Nanobody recognition of the ribonuclease VapC

VapC, here from Gammaproteobacteria, belongs to a family of ribonucleases that act as toxins in bacterial toxin-antitoxin systems. Its site is largely helical, with nonpolar residues such as L14, V25, L28, L65 and L69 alongside the acidic E29 and D68. The structures and binding changes described here all come from computational prediction, not from measurement.

The target sequence is: MKVAVDSSILVAALLPHEDGHQACVALLEQSSHVTAWPHVMSETFSSLTGGRHGWRAKPNQASQLIDDLLPQLSFTELTATDMSAALREAHLVGVRGGAIYDYLHLVAAKKAGAEAFYTLNSRHFAAVARAGDPHILSPESSL

The starting nanobody is: DVQLQASGGGSVQAGGSLRLSCVASQNILSMFSLGWYRQVPGSQRERVALIWVSTVNYAGSVEGRFTISRDNAKNSIYLQMNNLKPEDSAVYYCRAIGGGLYWGQGTQVTVSS

Backbone model:
Amino acid sequence: MKVAVDSSILVAALLPHEDGHQACVALLEQSSHVTAWPHVMSETFSSLTGGRHGWRAKPNQASQLIDDLLPQLSFTELTATDMSAALREAHLVGVRGGAIYDYLHLVAAKKAGAEAFYTLNSRHFAAVARAGDPHILSPESSL
Amino acid sequence: DVQLQASGGGSVQAGGSLRLSCVASQNILSMFSLGWYRQVPGSQRERVALIWVSTVNYAGSVEGRFTISRDNAKNSIYLQMNNLKPEDSAVYYCRAIGGGLYWGQGTQVTVSS
Repeated sequence: MKVAVDSSILVAALLPHEDGHQACVALLEQSSHVTAWPHVMSETFSSLTGGRHGWRAKPNQASQLIDDLLPQLSFTELTATDMSAALREAHLVGVRGGAIYDYLHLVAAKKAGAEAFYTLNSRHFAAVARAGDPHILSPESSL
Repeated sequence: DVQLQASGGGSVQAGGSLRLSCVASQNILSMFSLGWYRQVPGSQRERVALIWVSTVNYAGSVEGRFTISRDNAKNSIYLQMNNLKPEDSAVYYCRAIGGGLYWGQGTQVTVSS
């Protein structure tokens, strides 16, 4: 079963004190195929170095944490052609501003043929999801 | 506040073996990423072996020759290095992640032909 994840899964898996830490670690260990859009790495870096989680990583620490996750993941790229096509259709779900990134995560997940998209921010992704997109799930709700 | 102490380096002839040890000052059960890195002067530090939670990964250059392990009861991380080659000569560092990122002091490994 191929699943896709956003950066909230990665951040929680890397920070033992975060709500959902154990569920996110279990998701990454137990799933046979975990994919992500590479932008997830930039989002994870931003979150780790920004200090919102009660711990602020130095840039070198954040990059090493992200590097540790790479063996657990495959990546689904969006080409310039993929991006252009996705942007032309974004109006159909009312995507504006920063919501474009959540939308593009789902575009990449659909391109990968993922059956589910796991996130700790399910309402954000539900707001930009289309018919035929992967099922949006929380790791704890999948139990 | 976690201290890592690496040991077990030394000189060995090609084809030989060494076992590196790294002892943590606190319980390593909470540490979800444990690794060994090495550095040759003038180069970047490179990852040799990694335990992420329960998954183990190796650099291609050490595949089948090196084994990383952990002993939670002894708060220790090990690197068993077999069939050593001159290109394995480096300073080896252990690293742990859990609540913070911690590096050990290096231990020199020298492999002579």

Both chains are numbered sequentially, without antibody numbering conventions. Each round alters the template, the best design so far, and is compared with it.

Round 1 makes W52F in CDR2, and computed binding goes down. The tryptophan lies against the target's L28, L69 and Q72, whereas the phenylalanine variant has no reliable bound model. The smaller ring may cover this patch less fully.

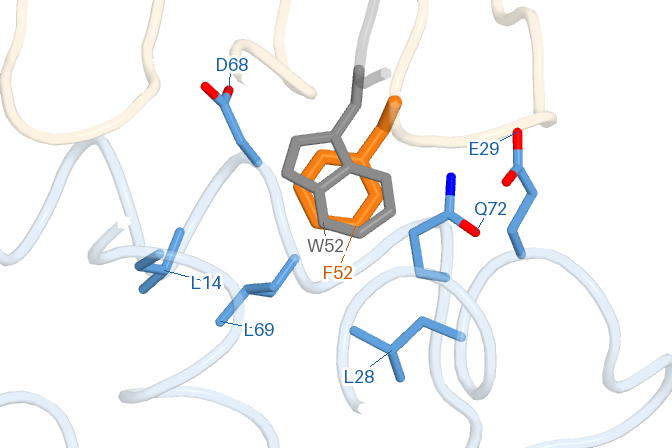
W52F near target L28, L69 and Q72, with the old side chain gray, the new one orange and target residues blue. Here and below, any dashes link polar atoms that lie close in one sampled model; the text goes by what most predictions agree on, which may be fewer bonds.

Round 2 pairs V53L in CDR2 with G100W in CDR3. Computed binding falls. The valine rests on target V25 and E29, and the glycine only grazes target W55. With both enlarged, the nanobody cannot be placed with confidence. Crowding is possible, but neither substitution can be singled out.

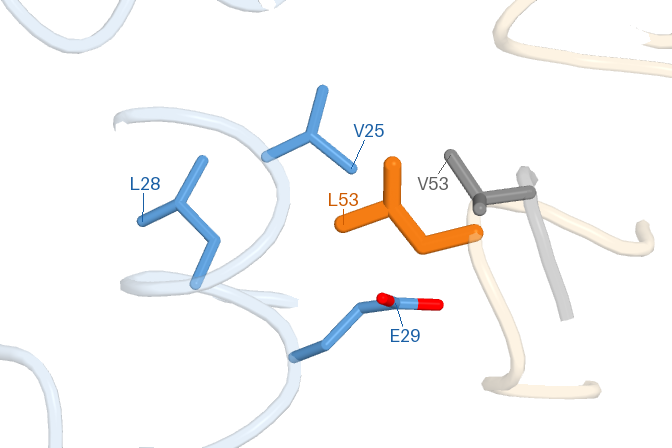
V53L near target V25, L28 and E29.

Round 3 introduces S33D in CDR1, and computed binding drops sharply. The serine hydrogen-bonds to target D68, and no dependable complex emerges without it. Aspartate would bring one negative charge up to another, probably turning attraction into repulsion.

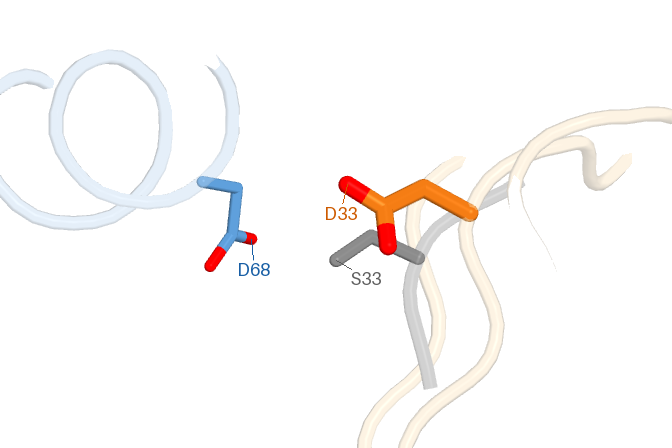
S33D near target D68.

With S33P and I97L in round 4, computed binding goes down. Proline has no hydroxyl to offer target D68, while leucine reshapes the CDR3 side chain that meets target L65. The binding mode becomes uncertain, and the cost cannot be divided between them.

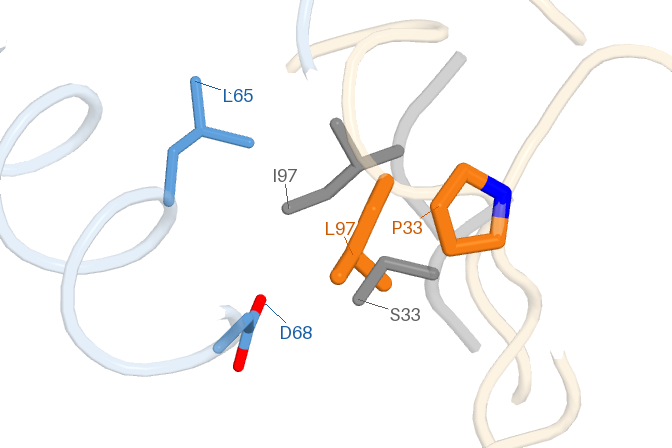
S33P and I97L near target D68 and L65.

Round 5 combines F32L in CDR1 with T55R in CDR2, and computed binding goes up. Leucine keeps the phenylalanine's contacts with target L14 and P16 but gives up L65. The threonine lay against target Q72; arginine instead reaches along E29 and hydrogen-bonds to the backbone of E29 and S31. Its long, positive side chain plausibly suits this acidic spot. Binder R47 also gains contact with target P71, and binder N57 a hydrogen bond to Q72. Both substitutions enter the template, their separate effects unknown.

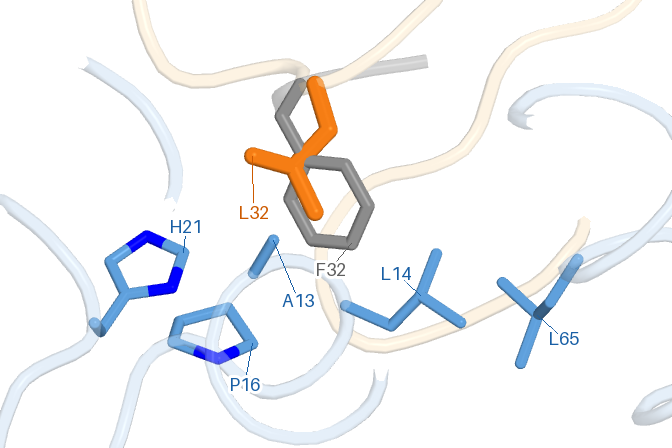
F32L near target L14, P16, H21 and L65.

Round 6 tests S54L and R55K in CDR2. Computed binding declines. Leucine retains the backbone hydrogen bond to target E29 but loses the one made by the serine hydroxyl. Lysine trades arginine's backbone partners for hydrogen bonds to Q72 and the backbone of L28. Elsewhere, binder R47 and N57 lose their hydrogen bonds to the target. Keeping the positive charge is apparently not enough to preserve this network.

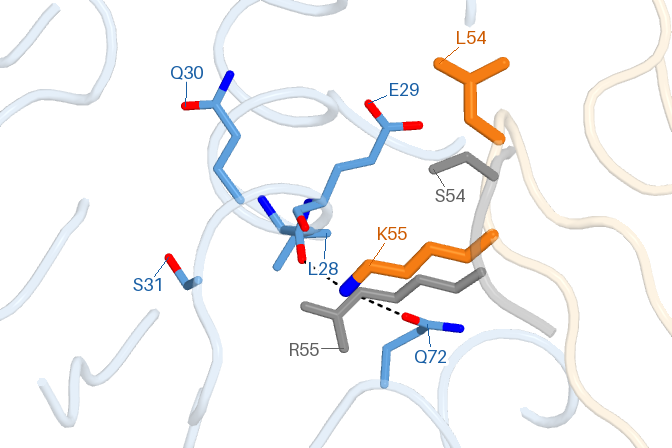
S54L and R55K near target L28, E29, S31 and Q72.

In round 7, V53L comes with L101A in CDR3, and computed binding goes down steeply. Leucine at 53 meets the same target residues as valine, V25 and E29. Alanine at 101, however, scarcely reaches target Q61 and Q64, which the leucine covered, and the binder's R47 and N57 lose contacts with P71 and Q72. Lost packing is a plausible cause, though V53L may contribute.

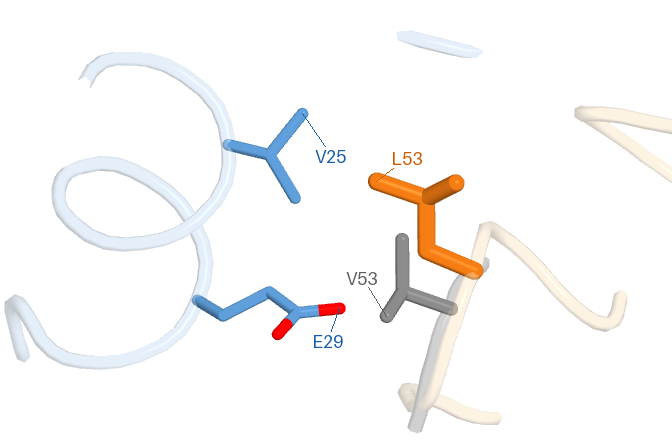
V53L near target V25 and E29.

Round 8 makes W52R, and computed binding falls a long way. In this template the tryptophan spans target L14, D68, L69 and Q72; arginine yields no trustworthy arrangement. Although an acid is nearby, a flexible, charged chain seems a poor replacement for a broad ring against leucines.

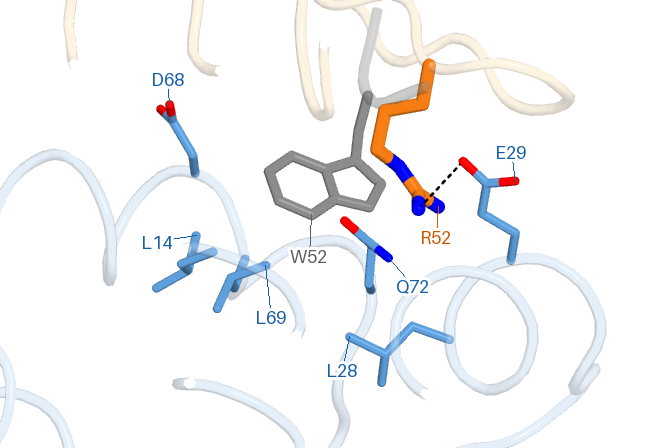
W52R near target L14, D68, L69 and Q72.

S33Y and R95K follow in round 9, where computed binding goes far down. Both alter partners of target D68: the serine's hydrogen bond and the salt bridge from R95 in CDR3. No convincing complex is predicted. Tyrosine may be too bulky, and lysine may miss arginine's geometry, but the pair leaves this unresolved.

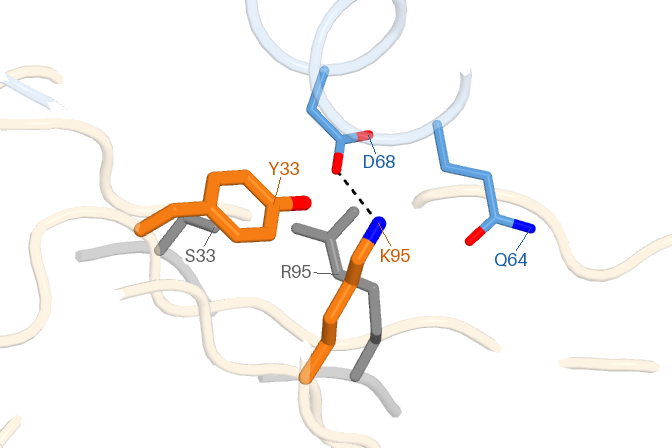
S33Y and R95K near target Q64 and D68.

Round 10 introduces G98H in CDR3. Computed binding rises, and the histidine joins the template. Neither residue touches the target consistently, so contacts do not explain the gain. Replacing glycine might restrict the loop's flexibility.

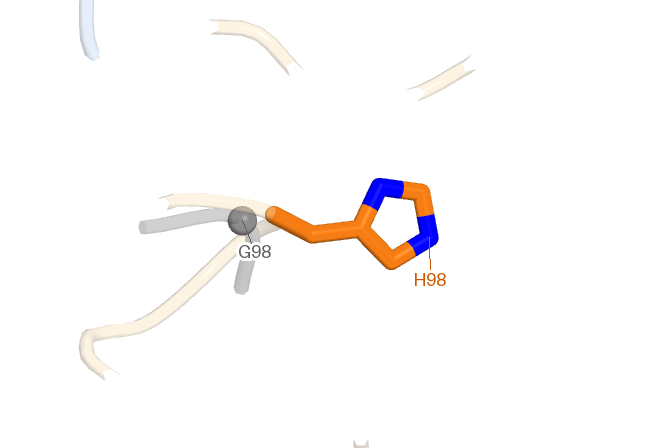
G98H, with no target residue close enough to be drawn.

Round 11 makes I97S, and computed binding goes up. Isoleucine presses against target L65 and D68, which serine only brushes. Binder H98 now meets target P16, and binder L32 exchanges target V25 for H21, while binder Y37 loses a hydrogen bond to D68 and R47 leaves P71. The smaller residue may let the loops settle differently, an indirect benefit. The serine is carried forward.

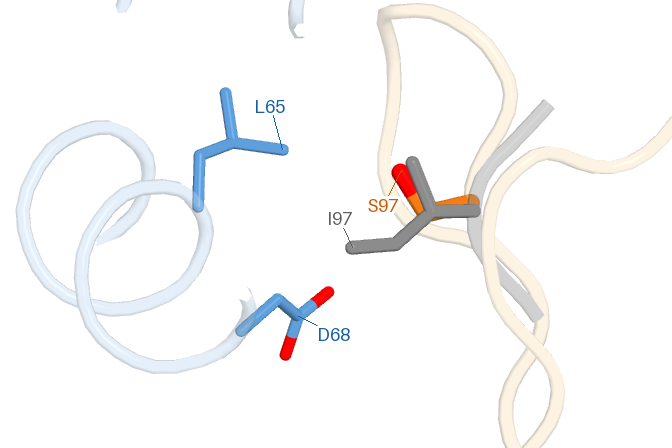
I97S near target L65 and D68.

Round 12 changes L50I and V53F together in CDR2, and computed binding drops heavily. Position 50 still lies against target D68, and position 53 against V25 and E29. Around them, binder W52 moves from target L28 toward L14 and D68, L32 leaves target H21, and R47 loses its salt bridge to D68. The new shapes seem to disturb their neighbors while keeping their own partners.

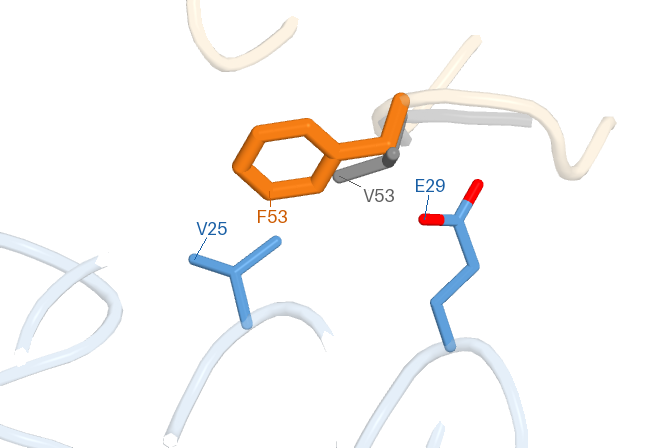
V53F near target V25 and E29.

With W52F and R95S in round 13, computed binding decreases. Here phenylalanine retains the tryptophan's contacts with target L28, E29, L69 and Q72. Serine cannot replace the arginine's salt bridge to D68, and binder S33 also loses its hydrogen bond there. New hydrogen bonds from binder Y37 to Q64 and D68 apparently fail to compensate. Since W52F was unfavorable alone, both substitutions may contribute.

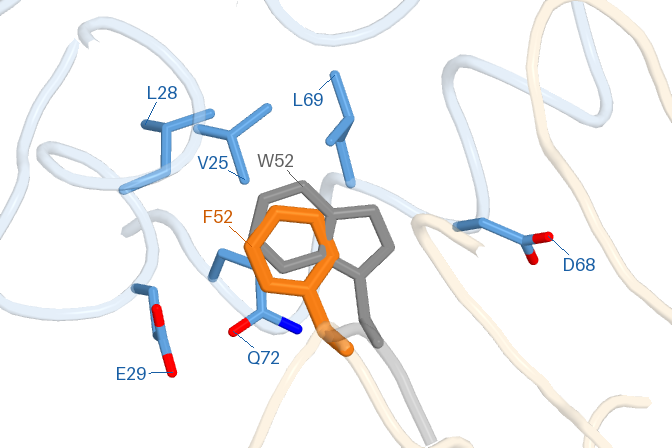
W52F near target L28, E29, L69 and Q72.

Round 14 combines S33D with L101F. Computed binding goes down markedly. The aspartate sits close to target D68, replacing a hydrogen bond with a pairing of like charges. Phenylalanine keeps the leucine's contacts with target Q64 and L65 but loses Q61. Repulsion fits round 3, although L101F may add to the loss.

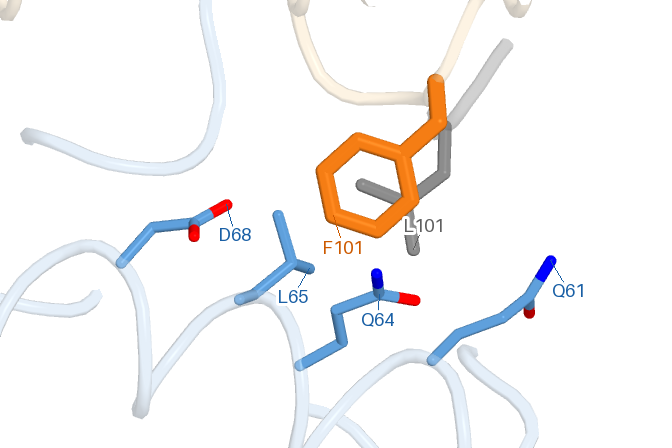
L101F near target Q61, Q64, L65 and D68.

Round 15 makes H98D and G99F in CDR3, and computed binding goes up. Aspartate keeps little of the histidine's contact with target P16. The glycine at 99 only skimmed L14, P16 and L65, but phenylalanine nestles against the target's L15, P16, W55, A57 and L65, and its backbone hydrogen-bonds to Q61. Binder W52 also gains contact with target V25. Filling a nonpolar patch is a likely explanation, though G99F is not tested alone. Both substitutions pass into the template.

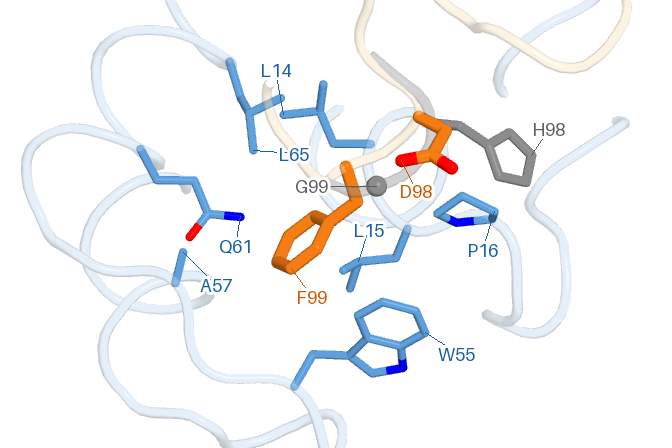
H98D and G99F near target L15, P16, W55, A57, Q61 and L65.

Round 16 introduces W52A, and computed binding plunges. The tryptophan now covers target V25, L28, E29, L69 and Q72, a surface that a methyl group cannot span. No credible bound model remains, consistent with the ring serving as an anchor.

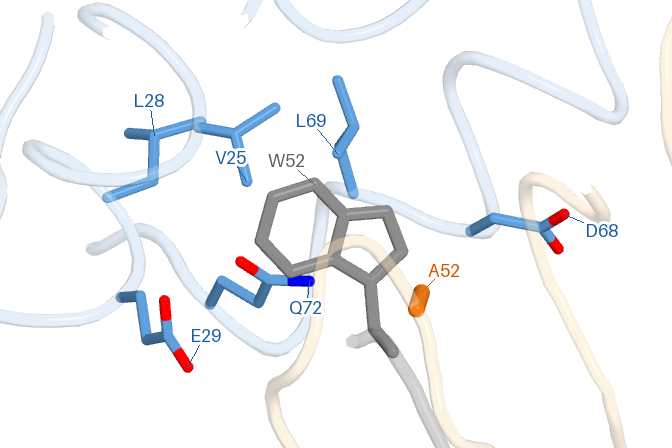
W52A near target V25, L28, E29, L69 and Q72.

The best design is the template from round 15, carrying F32L, T55R, I97S, G98D and G99F. Its computed binding is far above that of the start, and its interface is predicted with confidence.

Its sequence is: DVQLQASGGGSVQAGGSLRLSCVASQNILSMLSLGWYRQVPGSQRERVALIWVSRVNYAGSVEGRFTISRDNAKNSIYLQMNNLKPEDSAVYYCRASDFGLYWGQGTQVTVSS

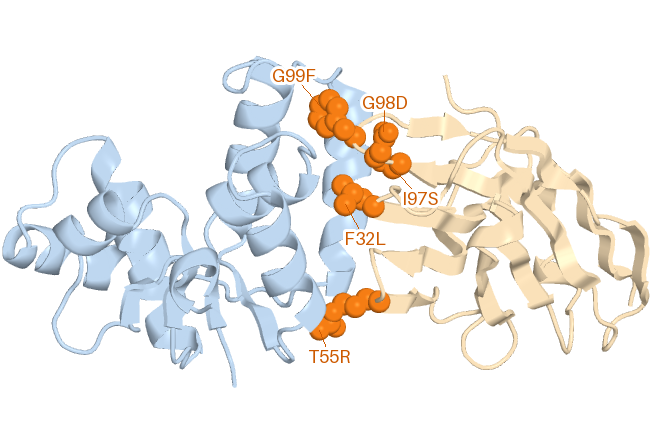
The final complex, with the target pale blue, the binder pale orange and side chains that differ from the start as orange spheres.

For this site, the predictions favor aromatic cover of the nonpolar patches and complementary partners for the acids. Binder position 52 prefers tryptophan over target L28 and L69, and the best design places phenylalanine at 99 beside target P16, W55 and L65. Target D68 is served by a small hydrogen-bond donor at binder position 33 and arginines at 47 and 95, and target E29 by serine at 54 and arginine at 55. Leucines at 32, 50 and 101 and valine at 53 complete the packing, while serine suits 97 better than isoleucine. Many of these preferences rest on paired substitutions. The predictions argue most clearly against negative charge facing D68 and against shrinking or charging position 52, and more tentatively against enlarging 53 or trimming 101.